# Nanobody substitutions against a DUF3703 domain-containing protein

The target is a DUF3703 domain-containing protein from Pseudomonadota.

Target sequence: MSKFAKNIAPYITEELAKSEETLRLGDPAKAFMHLENAHILGQESTYWHVKVHYLMLLWGLKQGNSKEVFGQVIRIIGAALLTSIKGVPVGNTGGSNVSPITPMPIKPEQAEIIAKAKENA

Starting nanobody, numbered sequentially along the chain: QVQLQESGGGLVQAGGSLRLSCAASGGTSNLDIMGWFRQAPGKEREFVAASVWRVRGAYYADSVRGRFTISRDNAKNTVYLEMNSLKPEDTAVYYCAAVRLLALLGGSPEPLGFWGQGTQVTVSS

Predicted structure:
């Protein structure tokens, strides 16, 4: 695991824990928002990038969302092989609904966390 | 080191069929995702099909859905692509790909993804 991946891990694991709790409490949309937050934080780490996409795949399976499952299979492969794949949007949140042209805004808190994790890497 | 070896490519007339194979070797691997990509001259590599072992799922690009079938023999660490009703537009180098997801649970530094060397498929009119 890279130094950046280790530095960002506490923040990502916090979002993943919130995602699990929110899903258990019956709010799958909010649980996915926590996965999107984790993706934003971890997309520069191949380890975290692939792991979060895998968790999004599992979310899609549990919700019966075949569009999300299909998108996440492709994104897992692209992230693991460090390559772009034609026709698959690459957005900062990682979900099937984010356009590569107009990515969702990164929150100032997220940007600060990412910057500090990079600085200490 | 995981190595992927494709076979079964060749020249076929439009409307014909081919069966591609991709065998994984080079260690104990939990290759949770195995699949196929293709690249025509001057174009970007594009997704064709993938098999996700853990959930027994098969996924296809719209351009091949209904014509291609992906299958997997997990005992042999081999994935197959049965291609039917082939069109000249299917002409490309077909690459096998594999992803090892279980390495994520242990935090392993090992590579998560692997490419094969590719096999040429040429469909004549």
């Amino acid at each position: 695991m890279s130094k950046f991946a280790k530095n960002i891990a506490p923040y990502i694991t916090e979002e993943l824990a919130k995602s699990e709790e929110t899903l258990r409490l019956g709010d799958p949309a909010k649980a996915f928002m926590h996965l999107e937050n984790a993706h934003i934080l971890g997309q520069e780490s191949t380890y975290w990038h692939v792991k979060v996409h895998y968790l999004m795949l599992l979310w899609g399976l549990k919700q019966g969302n075949s569009k999300e499952v299909f998108g996440q299979v492709i994104r897992i492969i692209g992230a693991a092989l460090l390559t772009s794949i034609k026709g698959v949007p690459v957005g900062n949140t990682g979900g099937s609904n984010v356009s590569p042209i107009t990515p969702m805004p990164i929150k100032p808190e997220q940007a600060e966390i990412i910057a500090k994790a990079k600085e200490n890497a | 080191q995981v190595q992927l070896q494709e076979s079964g490519g060749g020249l076929v007339q439009a409307g014909g069929s081919l069966r591609l194979s991709c065998a994984a070797s080079g260690g104990t691997s939990n290759l949770d995702i195995m699949g196929w990509f293709r690249q025509a001259p001057g174009k970007e590599r594009e997704f064709v099909a993938a098999s996700v072992w853990r959930v027994r799922g098969a996924y296809y690009a719209d351009s091949v859905r209904g014509r291609f079938t992906i299958s997997r023999d997990n005992a042999k660490n081999t994935v197959y692509l049965e291609m039917n009703s082939l069109k000249p537009e299917d002409t490309a180098v077909y690459y096998c790909a594999a992803v090892r997801l279980l390495a994520l649970l242990g935090g392993s530094p090992e590579p998560l993804g692997f490419w094969g060397q590719g096999t040429q498929v040429t469909v004549s009119s």

All structures and binding outcomes here are predictions from modeled complexes, not measurements.

## p.Arg54Ser and p.Ala103Leu

Together, p.Arg54Ser and p.Ala103Leu leave the nanobody a stronger predicted binder than the starting design. In CDR2, serine keeps the hydrogen bond that arginine makes to the target's Tyr54, using a much shorter side chain. In CDR3, Ala103 has no lasting contact, whereas leucine packs against that same tyrosine. The added nonpolar contact plausibly helps, although neither substitution is tested alone. Both are carried forward.

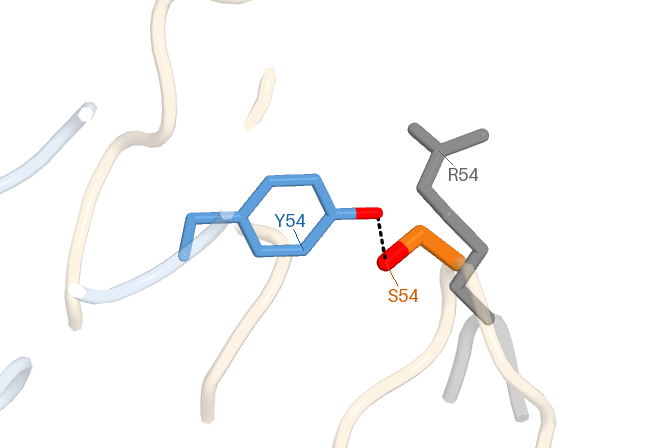
The binder's p.Arg54Ser beside target Tyr54, with the old side chain gray, the new one orange and target residues blue. Each close-up shows one of several predicted models, with close polar atoms joined by dashes; the text goes by what most predictions agree on, which may be fewer bonds.

## p.Tyr59Gln and p.Gly113Lys

Here's the takeaway for p.Tyr59Gln with p.Gly113Lys: predicted binding deteriorates sharply. In the best design so far, CDR2's Tyr59 rests on target Val69 and Val73, and CDR3's Gly113 forms a backbone-to-backbone hydrogen bond with target Ala80. The variant cannot be placed reliably, so its contacts are unknown. Glutamine may suit the valines poorly, or lysine may crowd a close backbone approach.

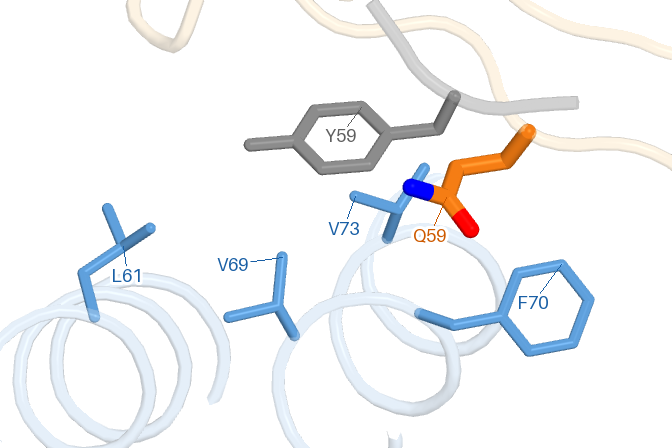
The binder's p.Tyr59Gln, with target Leu61, Val69, Phe70 and Val73.

## p.Val55Leu and p.Gly107Ser

With p.Val55Leu and p.Gly107Ser, the binder is predicted to grip the target worse. Leucine at CDR2 position 55 meets target Leu57 and Leu61, just as valine does. CDR3 position 107 trades a glancing contact with target Tyr47 for one with Met1. These small differences do not explain the decline.

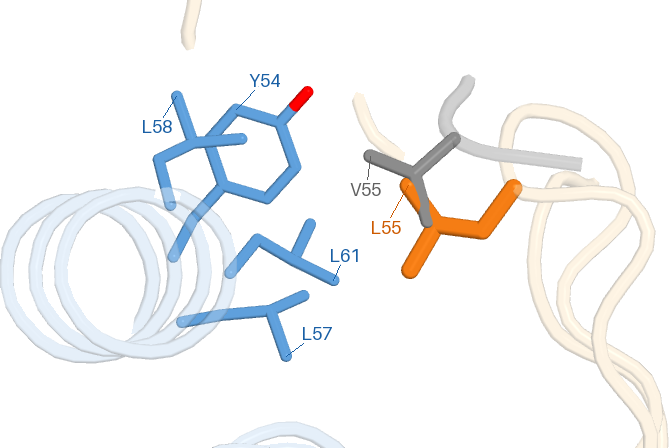
The binder's p.Val55Leu, with target Tyr54, Leu57, Leu58 and Leu61.

## p.Val55Ile and p.Val99Ile

What p.Val55Ile and p.Val99Ile produce is weaker predicted binding. Ile55 keeps valine's partners, target Leu57 and Leu61. In CDR3, Ile99 retains target Ile77 and Ala80 and also reaches Ile76. Each substitution adds only a methylene group, so the valines may already fill their spaces well, but the contacts reveal no clear cause.

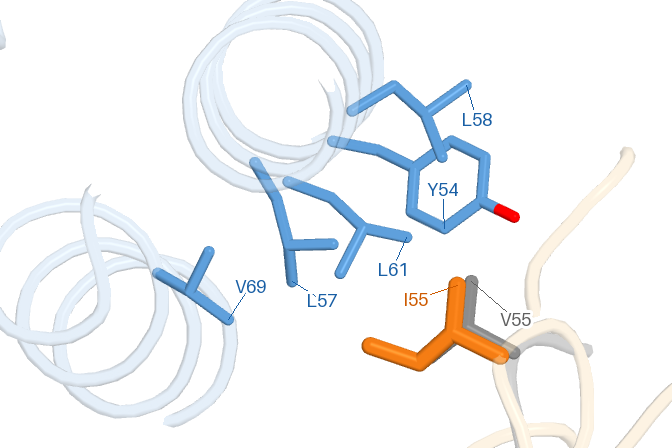
The binder's p.Val55Ile, with target Tyr54, Leu57, Leu58, Leu61 and Val69.

## p.Ile33Arg and p.Leu105Tyr

With p.Ile33Arg and p.Leu105Tyr, the binder is expected to hold the target far less firmly. CDR1's Ile33 normally packs against target Ile76 and Ile77, while CDR3's Leu105 only brushes Tyr47. No dependable pose emerges for the variant. Burying a charge against isoleucines is costly, which makes arginine the likelier cause, though the tyrosine may contribute.

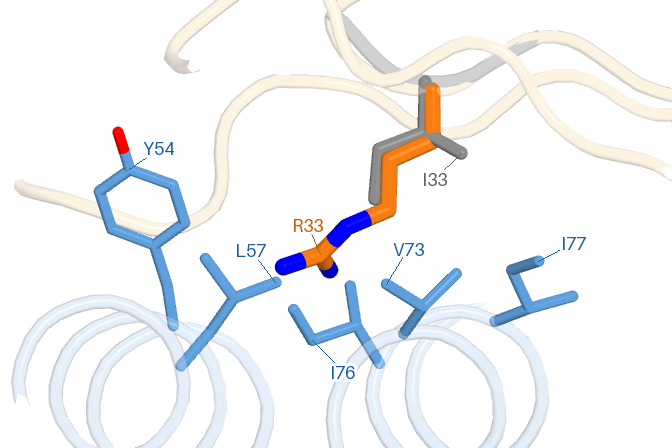
The binder's p.Ile33Arg, laid onto the earlier design's pose, with target Tyr54, Leu57, Val73, Ile76 and Ile77.

## p.Tyr59Leu and p.Leu101Tyr

Versus the best design so far, the variant with p.Tyr59Leu and p.Leu101Tyr is predicted to be the weaker binder. Leu59 keeps target Val73 but exchanges Val69 for Phe70. CDR3 position 101 packs on target Tyr54 both before and after. That tyrosine loses its hydrogen bond with binder Ser54 and gains a bond and packing from binder Asp32, while binder Leu102 picks up target Val50. The new contacts apparently do not compensate for those lost.

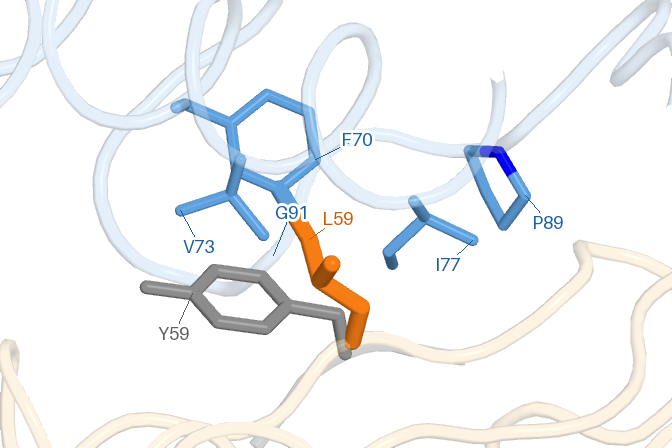
The binder's p.Tyr59Leu, with the old binder laid onto the new pose, near target Phe70, Val73, Ile77, Pro89 and Gly91.

## p.Leu104Phe and p.Phe114Trp

The pair p.Leu104Phe and p.Phe114Trp leaves the nanobody about as good a predicted binder as before. CDR3's Leu104 only grazes target Tyr47 and Lys51, and phenylalanine finds no consistent partner. Position 114, in the same loop, skims target Leu81 with either ring. Such marginal contacts probably leave little to lose, and the substitutions are not kept.

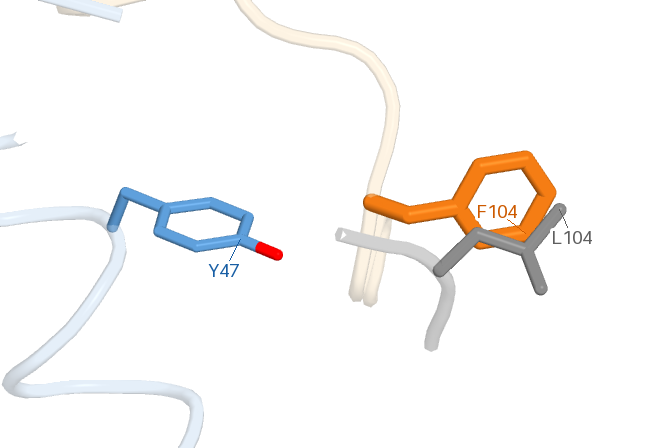
The binder's p.Leu104Phe, with target Tyr47.

## p.Ser54Asn and p.Leu102Lys

Here's the takeaway for p.Ser54Asn with p.Leu102Lys: predicted binding deteriorates. Although asparagine can form hydrogen bonds, here it merely brushes target Tyr54, and serine's bond is gone. Lys102 in CDR3 loses leucine's faint contact with target Tyr47. Binder Leu104 and Trp115 gain packing on target Tyr47 and Thr83, respectively, but this seems insufficient. Polarity alone does not guarantee a hydrogen bond, since length and direction must also fit.

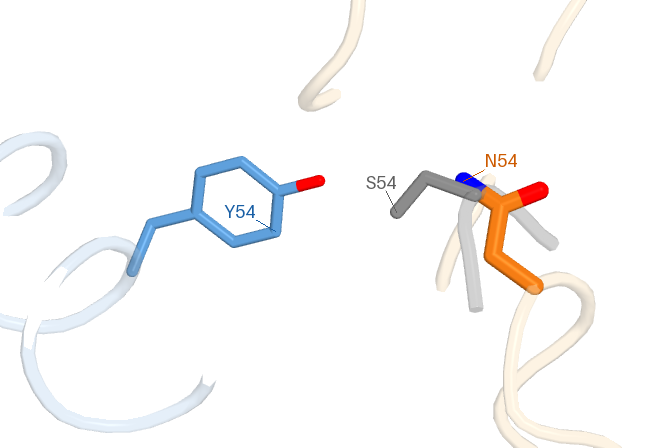
The binder's p.Ser54Asn, with target Tyr54.

## p.Leu103Phe and p.Pro109Asp

With p.Leu103Phe and p.Pro109Asp, the binder is predicted to grip the target better. Where Leu103 packs only on target Tyr54, phenylalanine spans Tyr47, Val50, Lys51 and Tyr54. A broad ring suits this stretch of helix, with its aromatic faces and the hydrocarbon stem of a lysine. Asp109 lightly touches target Tyr47, where proline has no regular contact.

Other CDR3 contacts change too. The backbone of Gly107 hydrogen-bonds to target Tyr47, and Ser108 packs on target Met1 and bonds with it backbone to backbone. Binder Leu101 and Leu112 give up target Tyr54 and Val50, respectively. The ring may drive the gain, but removing proline could also free the loop to settle differently. Both substitutions join the best design so far.

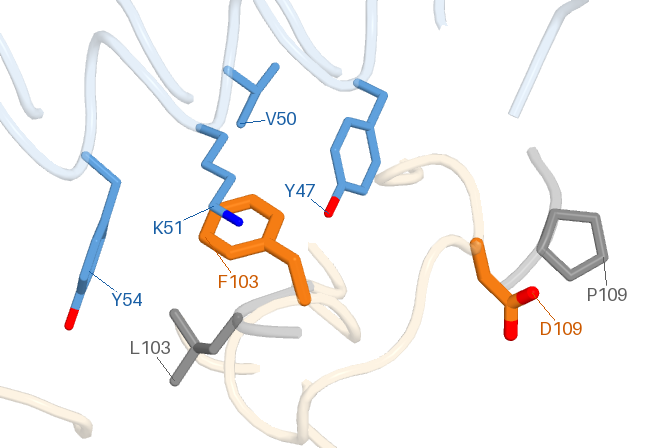
The binder's p.Leu103Phe and p.Pro109Asp, with target Tyr47, Val50, Lys51 and Tyr54.

## p.Ser54Tyr and p.Val55Leu

What p.Ser54Tyr and p.Val55Leu produce is weaker predicted binding. The new tyrosine replaces serine's hydrogen bond to target Tyr54 with packing, and Leu55 keeps target Leu57 and Leu61. In CDR3, Glu110 and Gly113 lose their hydrogen bonds to the backbone of target Ser2 and Ala80, respectively, and Pro111 leaves target Tyr47. Extra bulk in CDR2 may therefore disturb how another loop sits.

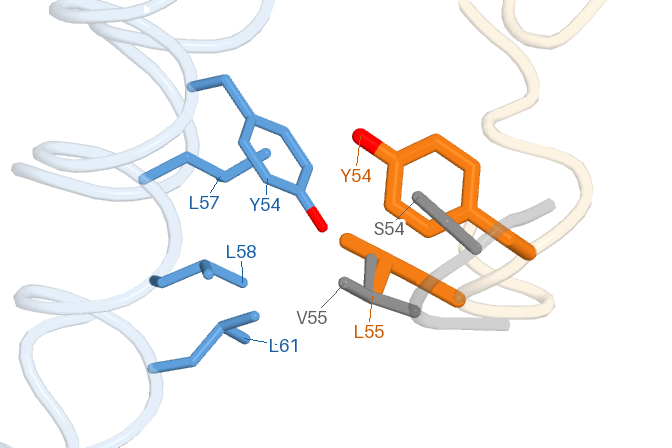
The binder's p.Val55Leu and p.Ser54Tyr, with target Tyr54, Leu57, Leu58 and Leu61.

## p.Asp32Tyr and p.Ile33Thr

With p.Asp32Tyr and p.Ile33Thr in CDR1, the binder is expected to hold the target much less firmly. Asp32 scarcely reaches target Tyr54, whereas tyrosine packs on Tyr54, Leu57 and Ile76. The smaller, more polar Thr33 keeps target Ile77 but loses Ile76. The hydrogen bonds from binder Ser54 to target Tyr54 and from binder Gly113 to target Ala80 also disappear. New packing apparently cannot make up for disrupting the established fit.

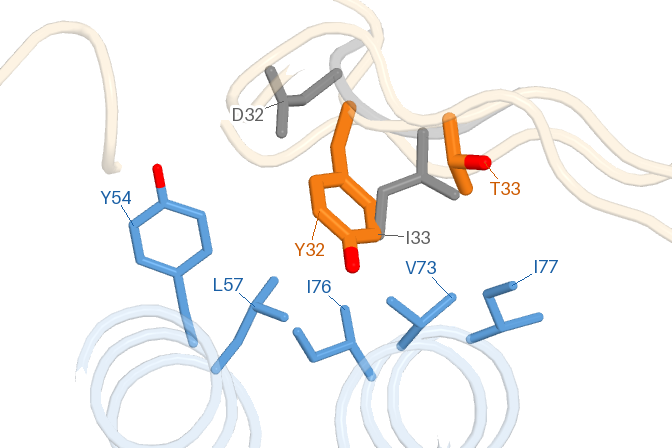
The binder's p.Asp32Tyr and p.Ile33Thr, with target Tyr54, Leu57, Val73, Ile76 and Ile77.

## p.Ser54Tyr and p.Tyr59Asp

Versus the best design so far, the variant with p.Ser54Tyr and p.Tyr59Asp is probably the weaker binder in the model. Position 54 again swaps its hydrogen bond to target Tyr54 for packing. Asp59 leaves target Val69 and Val73 for Phe70, a poor chemical match for a carboxylate.

Binder Val55 moves from target Leu57 to Phe70, which framework Phe47 releases, and binder Ser108 loses its backbone bond with target Met1. New contacts from framework Arg45 and Glu46 to target Lys86 do not appear to offset these losses.

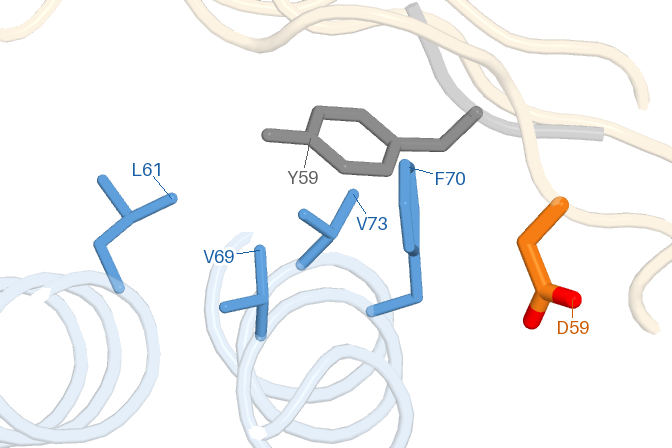
The binder's p.Tyr59Asp, with target Leu61, Val69, Phe70 and Val73.

## p.Phe103Tyr and p.Gly113Arg

Together, p.Phe103Tyr and p.Gly113Arg leave the nanobody a far weaker predicted binder. Tyr103 retains only target Tyr54 from phenylalanine's patch. Arg113 packs on target Leu81 and bonds to the backbone of Ala80, though no longer backbone to backbone.

The pose shifts: binder Phe47 moves from target Phe70 and Ile74 to Ile77, binder Ile33 loses Ile77, and binder Phe37 and Ala97 meet Leu81. Both variants that replace Gly113 with a long, charged side chain fare very poorly, suggesting limited room there. The hydroxyl added at position 103 could also be responsible.

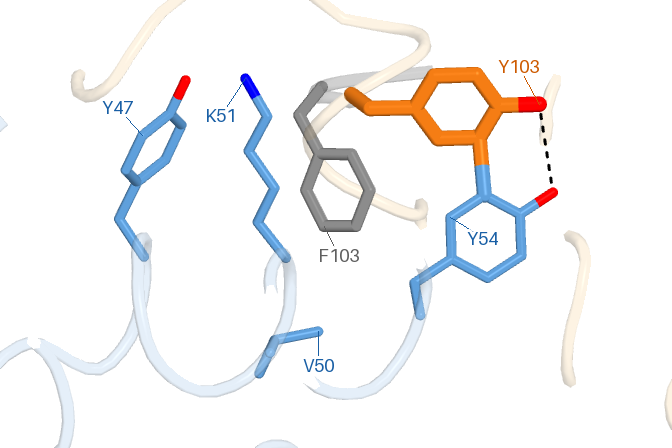
The binder's p.Phe103Tyr, with target Tyr47, Val50, Lys51 and Tyr54.

## p.Val99Tyr and p.Glu110Phe

Here's the takeaway for p.Val99Tyr with p.Glu110Phe: predicted binding deteriorates greatly. Val99 normally sits against target Ile77 and Ala80, and Glu110 hydrogen-bonds to the backbone of target Ser2 and Tyr47. The variant's placement is too uncertain to read contacts from. Tyrosine may overfill valine's space, and phenylalanine's ring cannot replace a carboxylate as a hydrogen-bond acceptor.

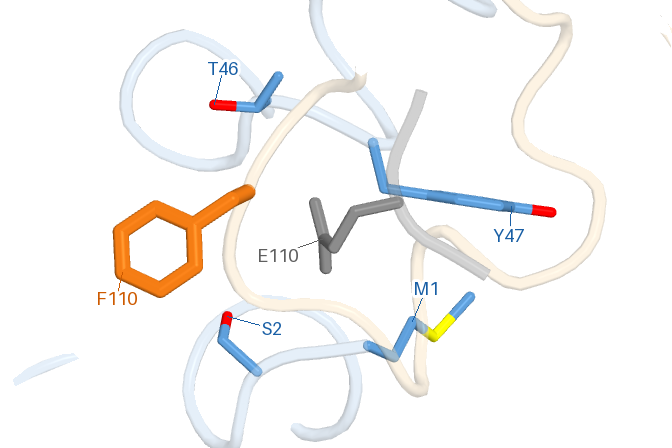
The binder's p.Glu110Phe, laid onto the earlier design's pose, with target Met1, Ser2, Thr46 and Tyr47.

## p.Ser54Leu and p.Phe103Pro

With p.Ser54Leu and p.Phe103Pro, the binder is predicted to grip the target far worse. Leu54 packs on target Tyr54 but loses serine's hydrogen bond, and Pro103 keeps only a trace of contact with target Tyr47. In a shifted pose, binder Phe47, Val55 and Tyr59 lose target Phe70, Leu57 and Val69, respectively. Binder Ala97, Leu101 and Leu104 gain contacts, but these seemingly cannot replace both the ring and the bond.

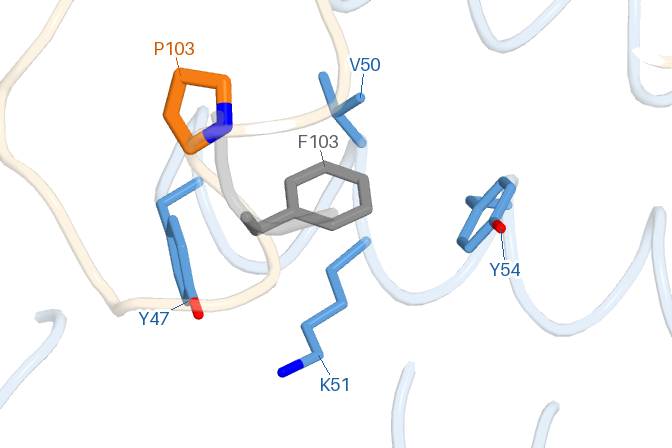
The binder's p.Phe103Pro, with target Tyr47, Val50, Lys51 and Tyr54.

## p.Val55Ile and p.Phe103Pro

What p.Val55Ile and p.Phe103Pro produce is weaker predicted binding. Ile55 preserves the packing on target Leu57 and Leu61, but Pro103 has no persistent contact and the pose moves. Binder Gly107 loses its bond to target Tyr47, Ser108 its packing on target Met1, and Glu110 its bond to target Ser2. Instead, binder Gly107 and Asp109 bond to Met1, and Leu101 returns to target Tyr54. Proline removes the aromatic surface and restricts the backbone, and either effect could unsettle CDR3.

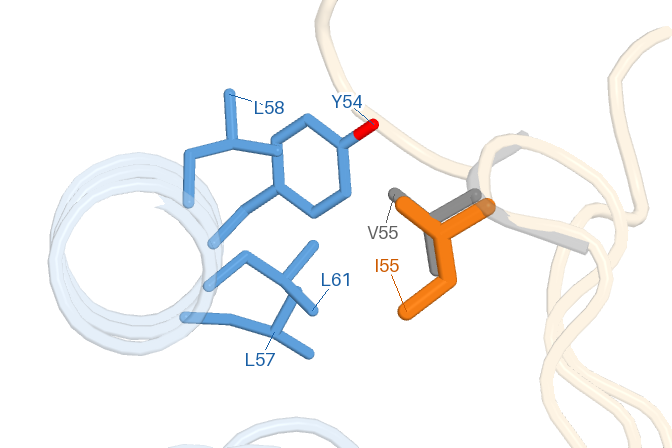
The binder's p.Val55Ile, with target Tyr54, Leu57, Leu58 and Leu61.

## The final design

The best design overall comes from the p.Leu103Phe and p.Pro109Asp variant. Relative to the start, it carries p.Arg54Ser, p.Ala103Phe and p.Pro109Asp. It is predicted to bind far better, with a confidently modeled interface.

Final sequence: QVQLQESGGGLVQAGGSLRLSCAASGGTSNLDIMGWFRQAPGKEREFVAASVWSVRGAYYADSVRGRFTISRDNAKNTVYLEMNSLKPEDTAVYYCAAVRLLFLLGGSDEPLGFWGQGTQVTVSS

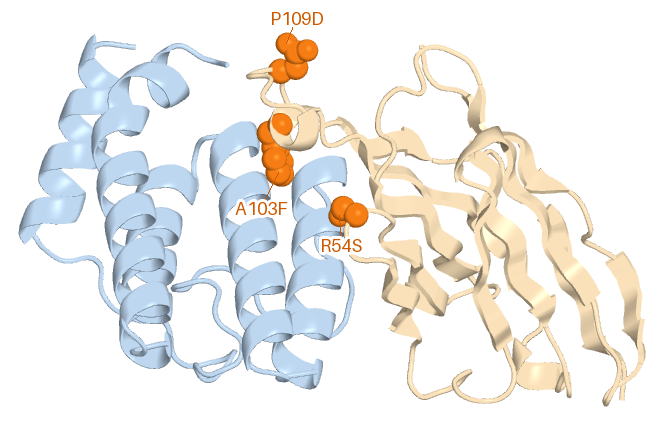
The whole final complex, with the target pale blue, the binder pale orange and side chains that differ from the start as orange spheres.

## What this target wants from a binder

The predictions favor close-fitting nonpolar side chains against the target's helices, although paired substitutions make each preference an inference. Phenylalanine at binder position 103 covers target Tyr47, Val50, Lys51 and Tyr54. Binder Ile33 fits target Ile76 and Ile77, Val55 fits Leu57 and Leu61, Tyr59 fits Val69 and Val73, and Val99 fits Ile77 and Ala80. Binder Phe37, Phe47, Val52 and Trp115 extend this surface but are never varied.

The favored polar contacts are specific: a small serine at binder position 54 for target Tyr54, Glu110 for the backbone of target Ser2 and Tyr47, and Gly113 for the backbone of Ala80. The backbone at binder positions 107 and 108 adds bonds to target Tyr47 and Met1.

The predictions argue against enlarging binder Val55, Val99 or Gly113, putting polar or charged residues at position 33, replacing Tyr59 or Phe103, and giving up the hydrogen bond at position 54. Extra contacts are not favored when they come at the expense of this fit.